# Side-chain changes in an antibody Fv modelled against a Microbacterium flavin-nucleotide-binding protein

The target, a flavin-nucleotide-binding protein from Microbacterium or possibly one domain of it, had the sequence: MRARDCWALLQGGGVGRLALVAVDGAPDLYPVDFTVHDGCLYVRSGPGSKLAALAARPQVAFETDGLDDGCRWSVVVRGQAARLDRDDEIEASGILDLVSSSPTPKHDFVCITPNRLSGRRFRVFPATAPQGAEQITGSPRVR

The starting antibody Fv had these heavy and light variable domains: VH: QVQLVQSGPEVKKPGTSMKISCKASGFNLLNFLPQWVRQARGQRLEWIGWIHPIADQTNYAQKFQERVTITRDMSTSTAYMELSSLRSEDTAVYYCAASNLEPRSFDYWGQGTLVTVSS VL: DIQMTQSPSSLSASVGDRVTITCRASQSVEEYLNWYQQKPGRAPKLLIYAADDLQSGVPSRFSGSGSGTDFTLTISSLQPEDFATYYCQQGYENTYTFGQGTKLEIK

Predicted starting complex, target first:
Amino acid sequence: MRARDCWALLQGGGVGRLALVAVDGAPDLYPVDFTVHDGCLYVRSGPGSKLAALAARPQVAFETDGLDDGCRWSVVVRGQAARLDRDDEIEASGILDLVSSSPTPKHDFVCITPNRLSGRRFRVFPATAPQGAEQITGSPRVR
Amino acid sequence: QVQLVQSGPEVKKPGTSMKISCKASGFNLLNFLPQWVRQARGQRLEWIGWIHPIADQTNYAQKFQERVTITRDMSTSTAYMELSSLRSEDTAVYYCAASNLEPRSFDYWGQGTLVTVSS
Amino acid sequence: DIQMTQSPSSLSASVGDRVTITCRASQSVEEYLNWYQQKPGRAPKLLIYAADDLQSGVPSRFSGSGSGTDFTLTISSLQPEDFATYYCQQGYENTYTFGQGTKLEIK
């Protein structure tokens, strides 16, 4: 999948999974809301201390997926995460209102600057009209 | 009317530092990645680094990592690049540019700033 | 570091010629490959982005192709204003490298 196709799938925003290395060195995985703006992903951090880990280890992975016209797709983003700058002019610009899907303190947002995008798309059996078929989800094994 | 305007030429002695400014006008710098590139006479373009317009993030080419500092002041739509411990090999034209975050092209370029390092 | 190698390093051509310049990356840069034109004493000018997309205001005689490691800039019918140095540039993983350039001269 080309990068432009990955960006087209990401434009809708929604829910994804953010992977990072915690301060204790263990992997962490968080469901996050995300939006896309001008080649960056903006995510709201969950509770508290997760942002501290990013200061030391900004390398992250992010994944989101969906279903579109009977095709399951996924996009994996590898990149660097950083807190939004607290500069008064950036805050006054309204960019946080454009990238936020819910109210939250502005310093709990991070920007993921993608280094690499990869995407997969595969056809699932469409969920047919409900007839008790075992293939309603079409849970394919994607690697 | 879309412009990146850089500060004027500099002549520096070895061991000193230089700092170049780059002011954007006619477009919103918040939508671009401020970039710095240099070109010595007869040589290829050489990437120095970028600064994110709204996140606390910079990325420098390894060659410059220990000597370069890139900063920004978004209230004046201005980016800055400072290079320390100057040597004669740092004599070059220094360009600022504004790149798209995707597809990572350098869409707008400043006029260039000649920095001459000589004793 | 991703190394970018252009071929040829210089080229002589006549007005009206078809010109092809190649750019090779040391590893896949996917479609993060851009082309620039630079005239003496001037800043570079973006021609092609994302391997094959034409920048606004650039004449349609310029085209790009390729993906991964091998890329081509083509000028279908050379004009007097096209004599310049051409650079490719990769932006894979938000690090940046330019090719050594191809000087296109009138002959």

Numbering runs sequentially along each chain rather than by an antibody scheme. Antibody residues are marked heavy or light, and all others belong to the target.

The site had a basic side, with R2 and R4 near the target's N-terminus and R116 on a strand, facing the light chain. Heavy CDR-H3 reached W7, the D38–G39 loop and the backbone of P114 and N115. CDR-H2 lay against C40, C111 and a hydrophobic patch formed by Y42, L84, I90 and I95. All structures and binding outcomes described here were computed, not measured.

## Heavy R104M and light E30T

Heavy R104M with light E30T yielded a far looser predicted binder, with no reliable pose. Heavy R104 had hydrogen-bonded to the backbone of P114 and N115, which a methionine side chain cannot do in the same way, while light E30 had only grazed L117. The lost bonds were a plausible cause, but the changes were not separated. The starting sequence remained the working design.

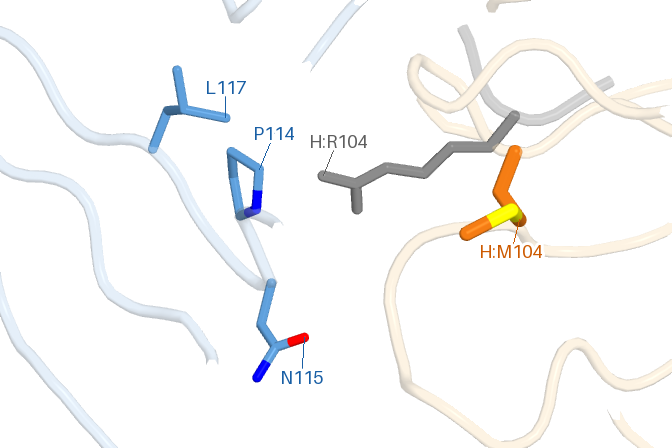
Heavy R104M laid onto the earlier pose near target P114, N115 and L117, with the old side chain gray, the new one orange and target residues blue. In every panel, a dashed line is a polar contact in that particular model; some don't hold up in repeat predictions, and the text doesn't count them.

## Light E30M, E31Q and Y32F

Light E30M, E31Q and Y32F together proved a heavy loss for predicted binding and were discarded. Light E31 had rested against R2 and A3 and hydrogen-bonded to the backbone of A3 and R4, and light Y32 had also touched A3. Removing acids beside the target's arginines may have been costly, although no dependable pose emerged to show this.

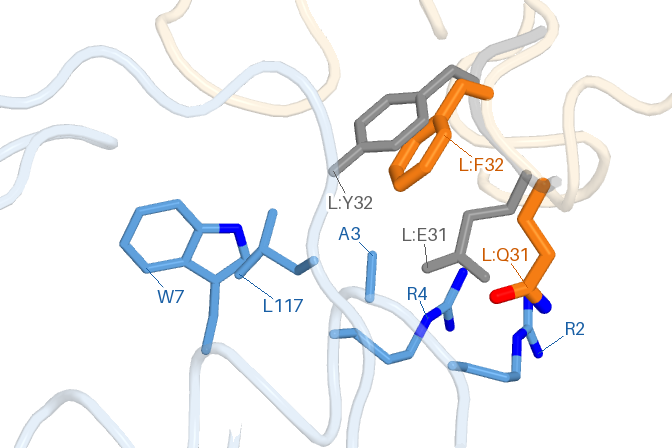
Light E31Q and Y32F laid onto the earlier pose near target R2, A3, R4, W7 and L117.

## Heavy I54V

With heavy I54V, the Fv was predicted to bind about as before. Valine no longer reached I95, but still packed against Y42, L84 and I90 and kept the backbone hydrogen bond to D85. The patch apparently tolerated a shorter branched side chain, and the working design kept isoleucine.

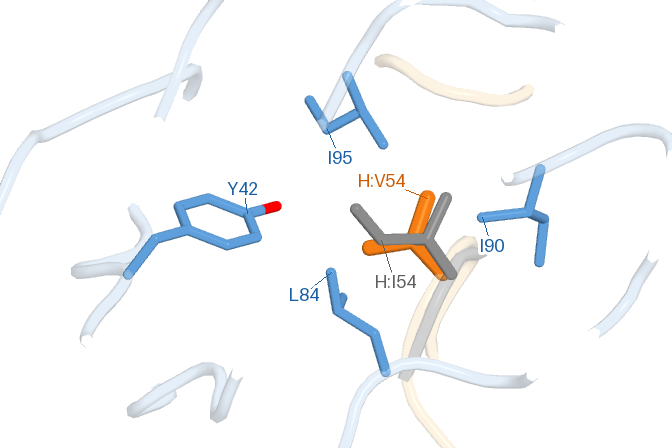
Heavy I54V with target Y42, L84, I90 and I95.

## Heavy W50Y, H52R and Q57R

The mutant carrying heavy W50Y, H52R and Q57R showed sharply reduced predicted binding and was dropped. Heavy H52 had packed against C40 and C111, heavy Q57 had hydrogen-bonded to Q80 and T113, and heavy W50 had brushed T113. Long, charged arginines may have suited this uncharged surface poorly, but the model gave no trustworthy arrangement to inspect.

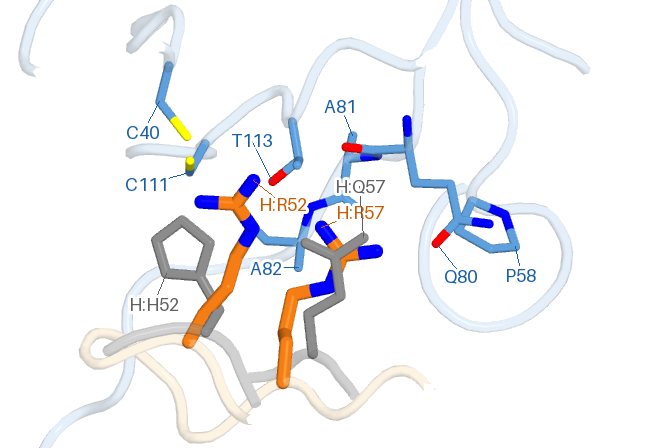
Heavy H52R and Q57R laid onto the earlier pose near target C40, Q80, C111 and T113.

## Heavy N31R, heavy P53A and light E31S

The combination of heavy N31R, heavy P53A and light E31S was judged far worse in prediction, lacked a convincing pose and was set aside. Heavy N31 had only skimmed H37 and D38, and heavy P53 had skimmed I90. Light E31 had been the most engaged of the three, making its loss a suspect, though removing proline could also have loosened CDR-H2.

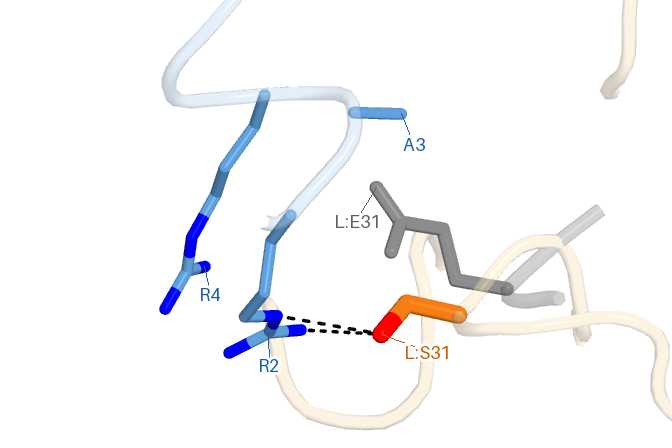
Light E31S with target R2, A3 and R4.

## Light E31R, A50L and E93D

Light E31R, A50L and E93D yielded a much looser predicted binder that could not be placed reliably, and none was kept. Arginine at light 31 would bring positive charge toward R2 and R4, and leucine would add bulk where light A50 had lain close to them. Light E93 had formed a salt bridge with R116, and aspartate preserved its charge, so repulsion or crowding seemed likelier causes.

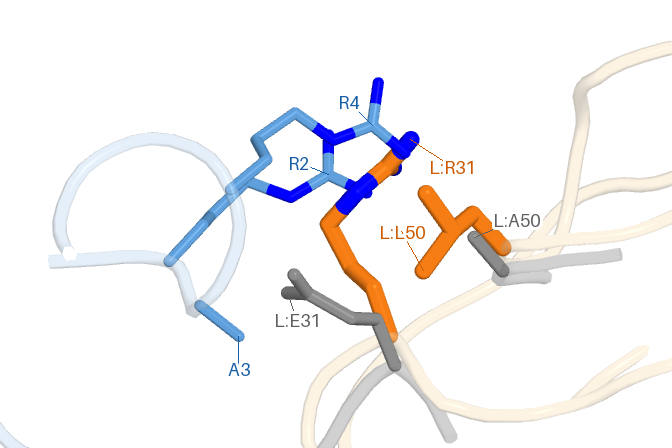
Light E31R and A50L laid onto the earlier pose near target R2, A3 and R4.

## Heavy N31H

Heavy N31H was a gain for predicted binding and entered the working design. Asparagine had made only glancing contact with H37 and D38, whereas histidine packed against D38 and hydrogen-bonded to it. The larger ring probably brought a donor within reach of the acid, outweighing the loss of heavy I54's contact with Y42.

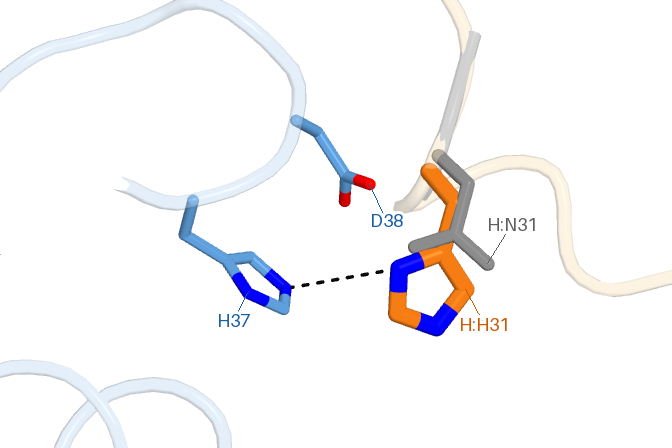
Heavy N31H with target H37 and D38.

## Light Y92A and E93D

With light Y92A and E93D, the Fv was predicted to bind more readily, and both were carried forward. In the working design's model, light E93 had engaged N115 but no longer R116. Aspartate kept the N115 contacts, packed against R116 and formed a salt bridge with it. Light E30 also gained a salt bridge to R116, and the backbone of light S28 gained a hydrogen bond to it. Light 92 was only marginally in contact before and after, so removing its ring may have made room for this network, but neither change was isolated.

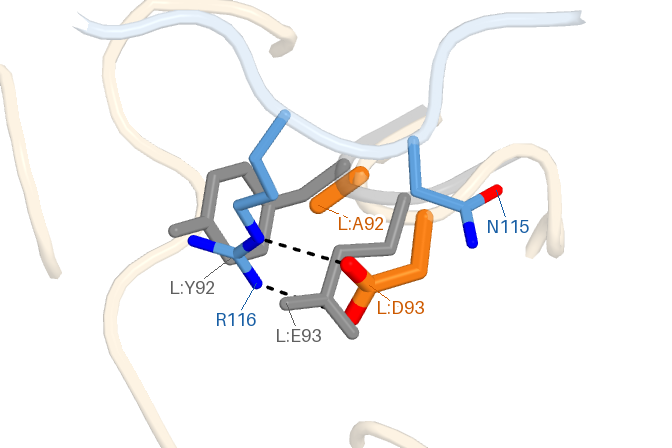
Light E93D and Y92A with target N115 and R116.

## Heavy L101F, light E30D and light D52E

The mutant with heavy L101F, light E30D and light D52E showed improved predicted binding and became the working design. Phenylalanine covered D38 as well as the G39 and C40 that leucine had reached, while heavy H52 lost contact with C40. Light D30 and E52 preserved the salt bridges to R116 and R2, respectively. Broader packing over the loop could explain the gain, but so could better-fitting acid lengths.

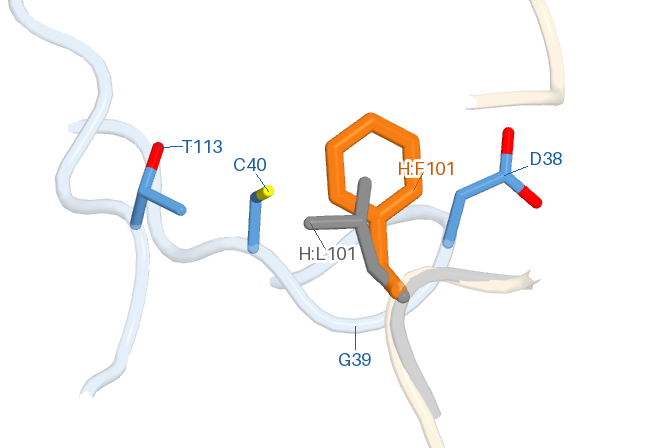
Heavy L101F with target D38, G39, C40 and T113.

## Heavy R104H and light N94G

Heavy R104H with light N94G was judged equivalent to the working design in prediction and was not adopted. Histidine kept arginine's packing and hydrogen bond at N115 but lost the bond to P114. Light 94 likewise gave up P114 and bonded to N115 through its backbone. New light-chain packing on A3 and R116 may have offset heavy-chain losses at D38, I90 and T113.

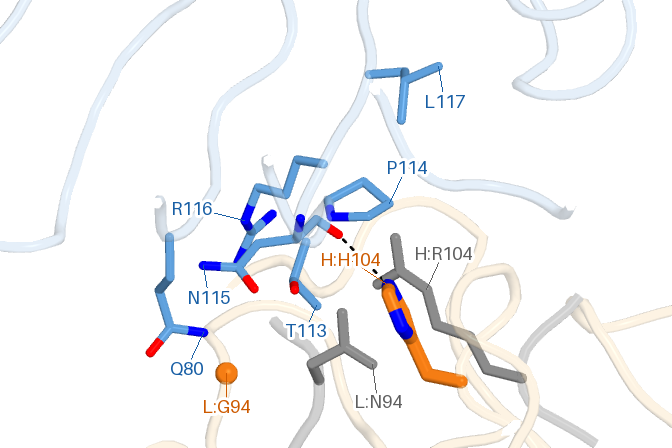
Heavy R104H and light N94G with target P114, N115 and R116.

## Heavy E102Y and light N94G

Heavy E102Y with light N94G yielded a far looser predicted binder and was rejected. Tyrosine extended heavy 102's packing from W7 to A3 and R4, and light G94 again traded P114 for N115. Meanwhile light D93 lost its hold on N115, and light A50 lost its backbone bond to R2. The added packing did not translate into better predicted binding.

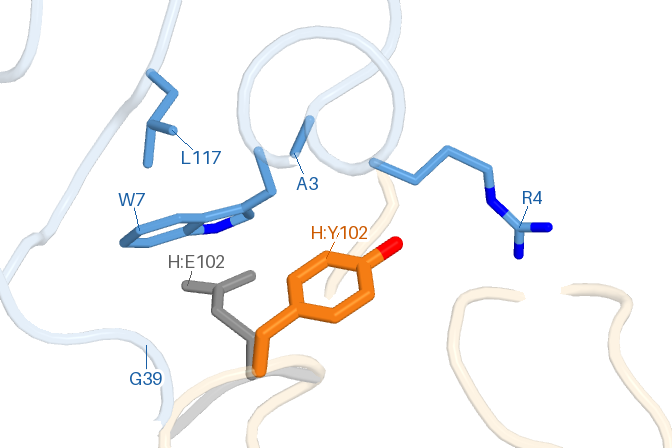
Heavy E102Y with target A3, R4 and W7.

## Light D30M and D93Q

Light D30M and D93Q amounted to a large loss for predicted binding and were not kept. Both salt bridges to R116 disappeared: methionine packed against A3 instead, and glutamine retained only the backbone bond to N115. Light S28 also released R116, and heavy R104 released N115. Neutral side chains apparently could not replace the acids around this arginine.

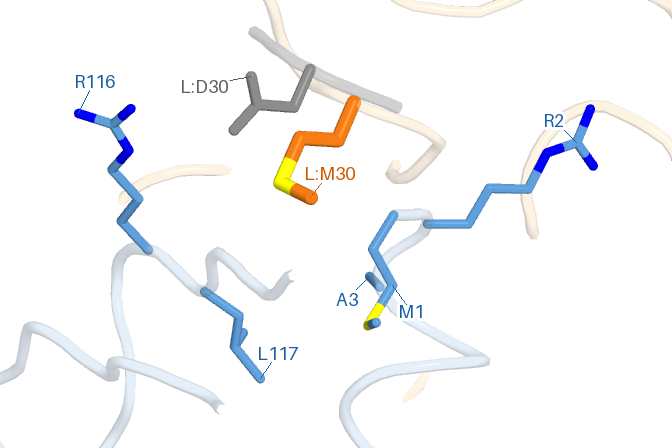
Light D30M with target R2, A3 and R116.

## Heavy L33Q, heavy E102Y and light N94G

With heavy L33Q, heavy E102Y and light N94G, the Fv was predicted to bind far less readily, and the working design stood. Heavy Y102 again spanned A3, R4 and W7, but the pose shifted. Light G94 had no lasting contact, heavy H52 left C111, and heavy I54 lost Y42 and its backbone bond to D85. Heavy 33 made no stable target contact in either form, so any influence it had was presumably indirect.

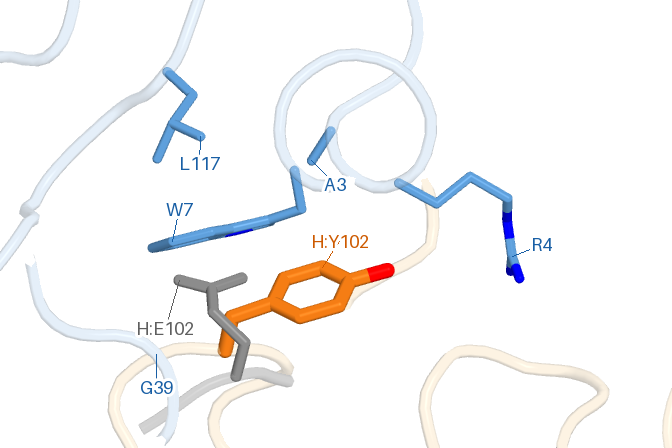
Heavy E102Y with target A3, R4 and W7.

## Heavy W50Y and H52V

The heavy W50Y and H52V mutant showed greatly reduced predicted binding, had no credible pose and was discarded. Heavy W50 had grazed T113, and heavy H52 had packed against C111. Smaller side chains may have left this surface poorly filled. Since W50Y was also present in the earlier CDR-H2 combination, its effect could not be separated from that of replacing the histidine.

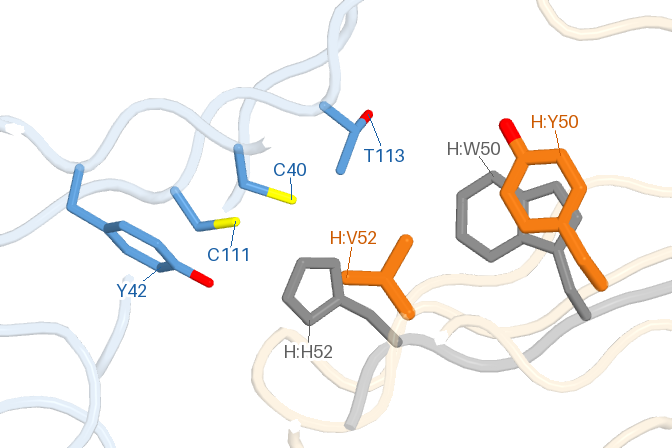
Heavy H52V and W50Y with target C40, Y42, C111 and T113.

## Heavy H31N, heavy E102M and light A92Y

Heavy H31N, heavy E102M and light A92Y, which included two reversions, were judged far worse in prediction and were not retained. Heavy N31 still touched D38 but lost the hydrogen bond. Heavy M102 left W7 for P114, N115 and R116, and light Y92 also engaged R116. The pose shifted, breaking the backbone bonds from heavy I54 to D85 and heavy D56 to R83, which may have outweighed the new contacts.

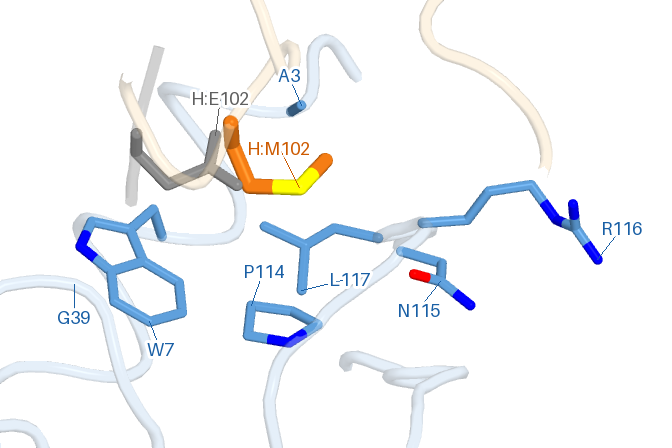
Heavy E102M with target W7, P114, N115 and R116.

## Light N94G

Light N94G alone yielded a looser predicted binder, so asparagine stayed. Glycine replaced the hydrogen bond to the P114 backbone with one from its own backbone to N115, while light D93 lost N115 and light A50 lost R2. Asparagine may have steadied CDR-L3, although heavy R104H had evidently compensated for its absence. Comparison with the earlier pairing also indicated that heavy E102Y had deepened this loss.

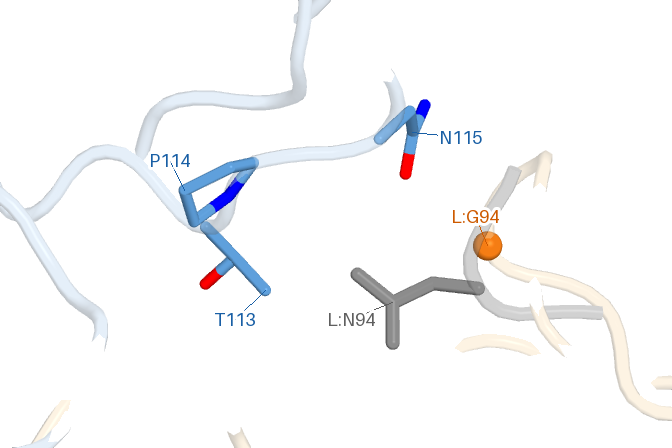
Light N94G with target T113, P114 and N115.

## Heavy E102Y, heavy R104H and light N94G

Heavy E102Y, heavy R104H and light N94G were together neutral for predicted binding, leaving the working design unchanged. Heavy Y102 covered A3, R4 and W7, while heavy H104 and light G94 both bonded to N115. Adding R104H thus erased the large deficit of the other two changes. Light Y32 again gained packing on R116, but light D93 still lost N115, and the contacts did not fully explain the recovery.

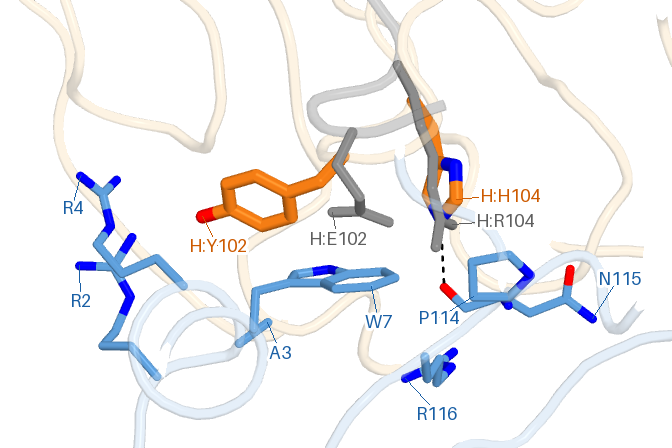
Heavy E102Y and R104H with target A3, R4, W7, P114 and N115.

## The resulting design and the target's preferences

The best design carried heavy N31H and L101F with light E30D, D52E, Y92A and E93D. Its predicted binding was far better than that of the starting Fv, and its modelled interface was moderately confident.

Its sequence was: VH: QVQLVQSGPEVKKPGTSMKISCKASGFNLLHFLPQWVRQARGQRLEWIGWIHPIADQTNYAQKFQERVTITRDMSTSTAYMELSSLRSEDTAVYYCAASNFEPRSFDYWGQGTLVTVSS VL: DIQMTQSPSSLSASVGDRVTITCRASQSVDEYLNWYQQKPGRAPKLLIYAAEDLQSGVPSRFSGSGSGTDFTLTISSLQPEDFATYYCQQGADNTYTFGQGTKLEIK

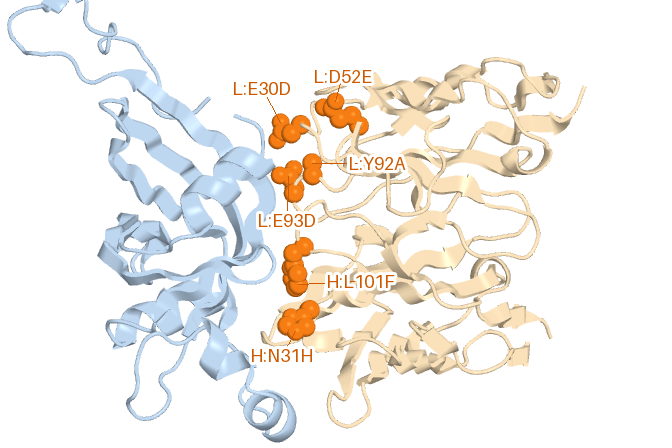
The final complex, with the target pale blue, the binder pale orange and side chains differing from the start shown as orange spheres.

The predictions favored an acidic light chain facing the target's arginines, with light D30 and D93 at R116, light E31 and E52 at R2, and light D53 at R4. A small residue at light 92 accompanied the improved R116 network. Every mutant that removed the charge at light 30, 31 or 93 fared far worse, though always alongside other changes.

On the heavy chain, they favored histidine at 31 to bond with D38 and, less certainly, phenylalanine at 101 over D38 to C40. Heavy 54 suited a branched hydrophobic residue, either isoleucine or valine, with the CDR-H2 backbone paired to R83 and D85. The backbone of P114 and N115 was best met by hydrogen-bond donors, heavy R104 and light N94.

The predictions argued against replacing heavy W50 and H52 together, and against light G94 unless heavy H104 accompanied it. Tyrosine or methionine in place of heavy E102 touched more of the target, but no mutant carrying either improved predicted binding.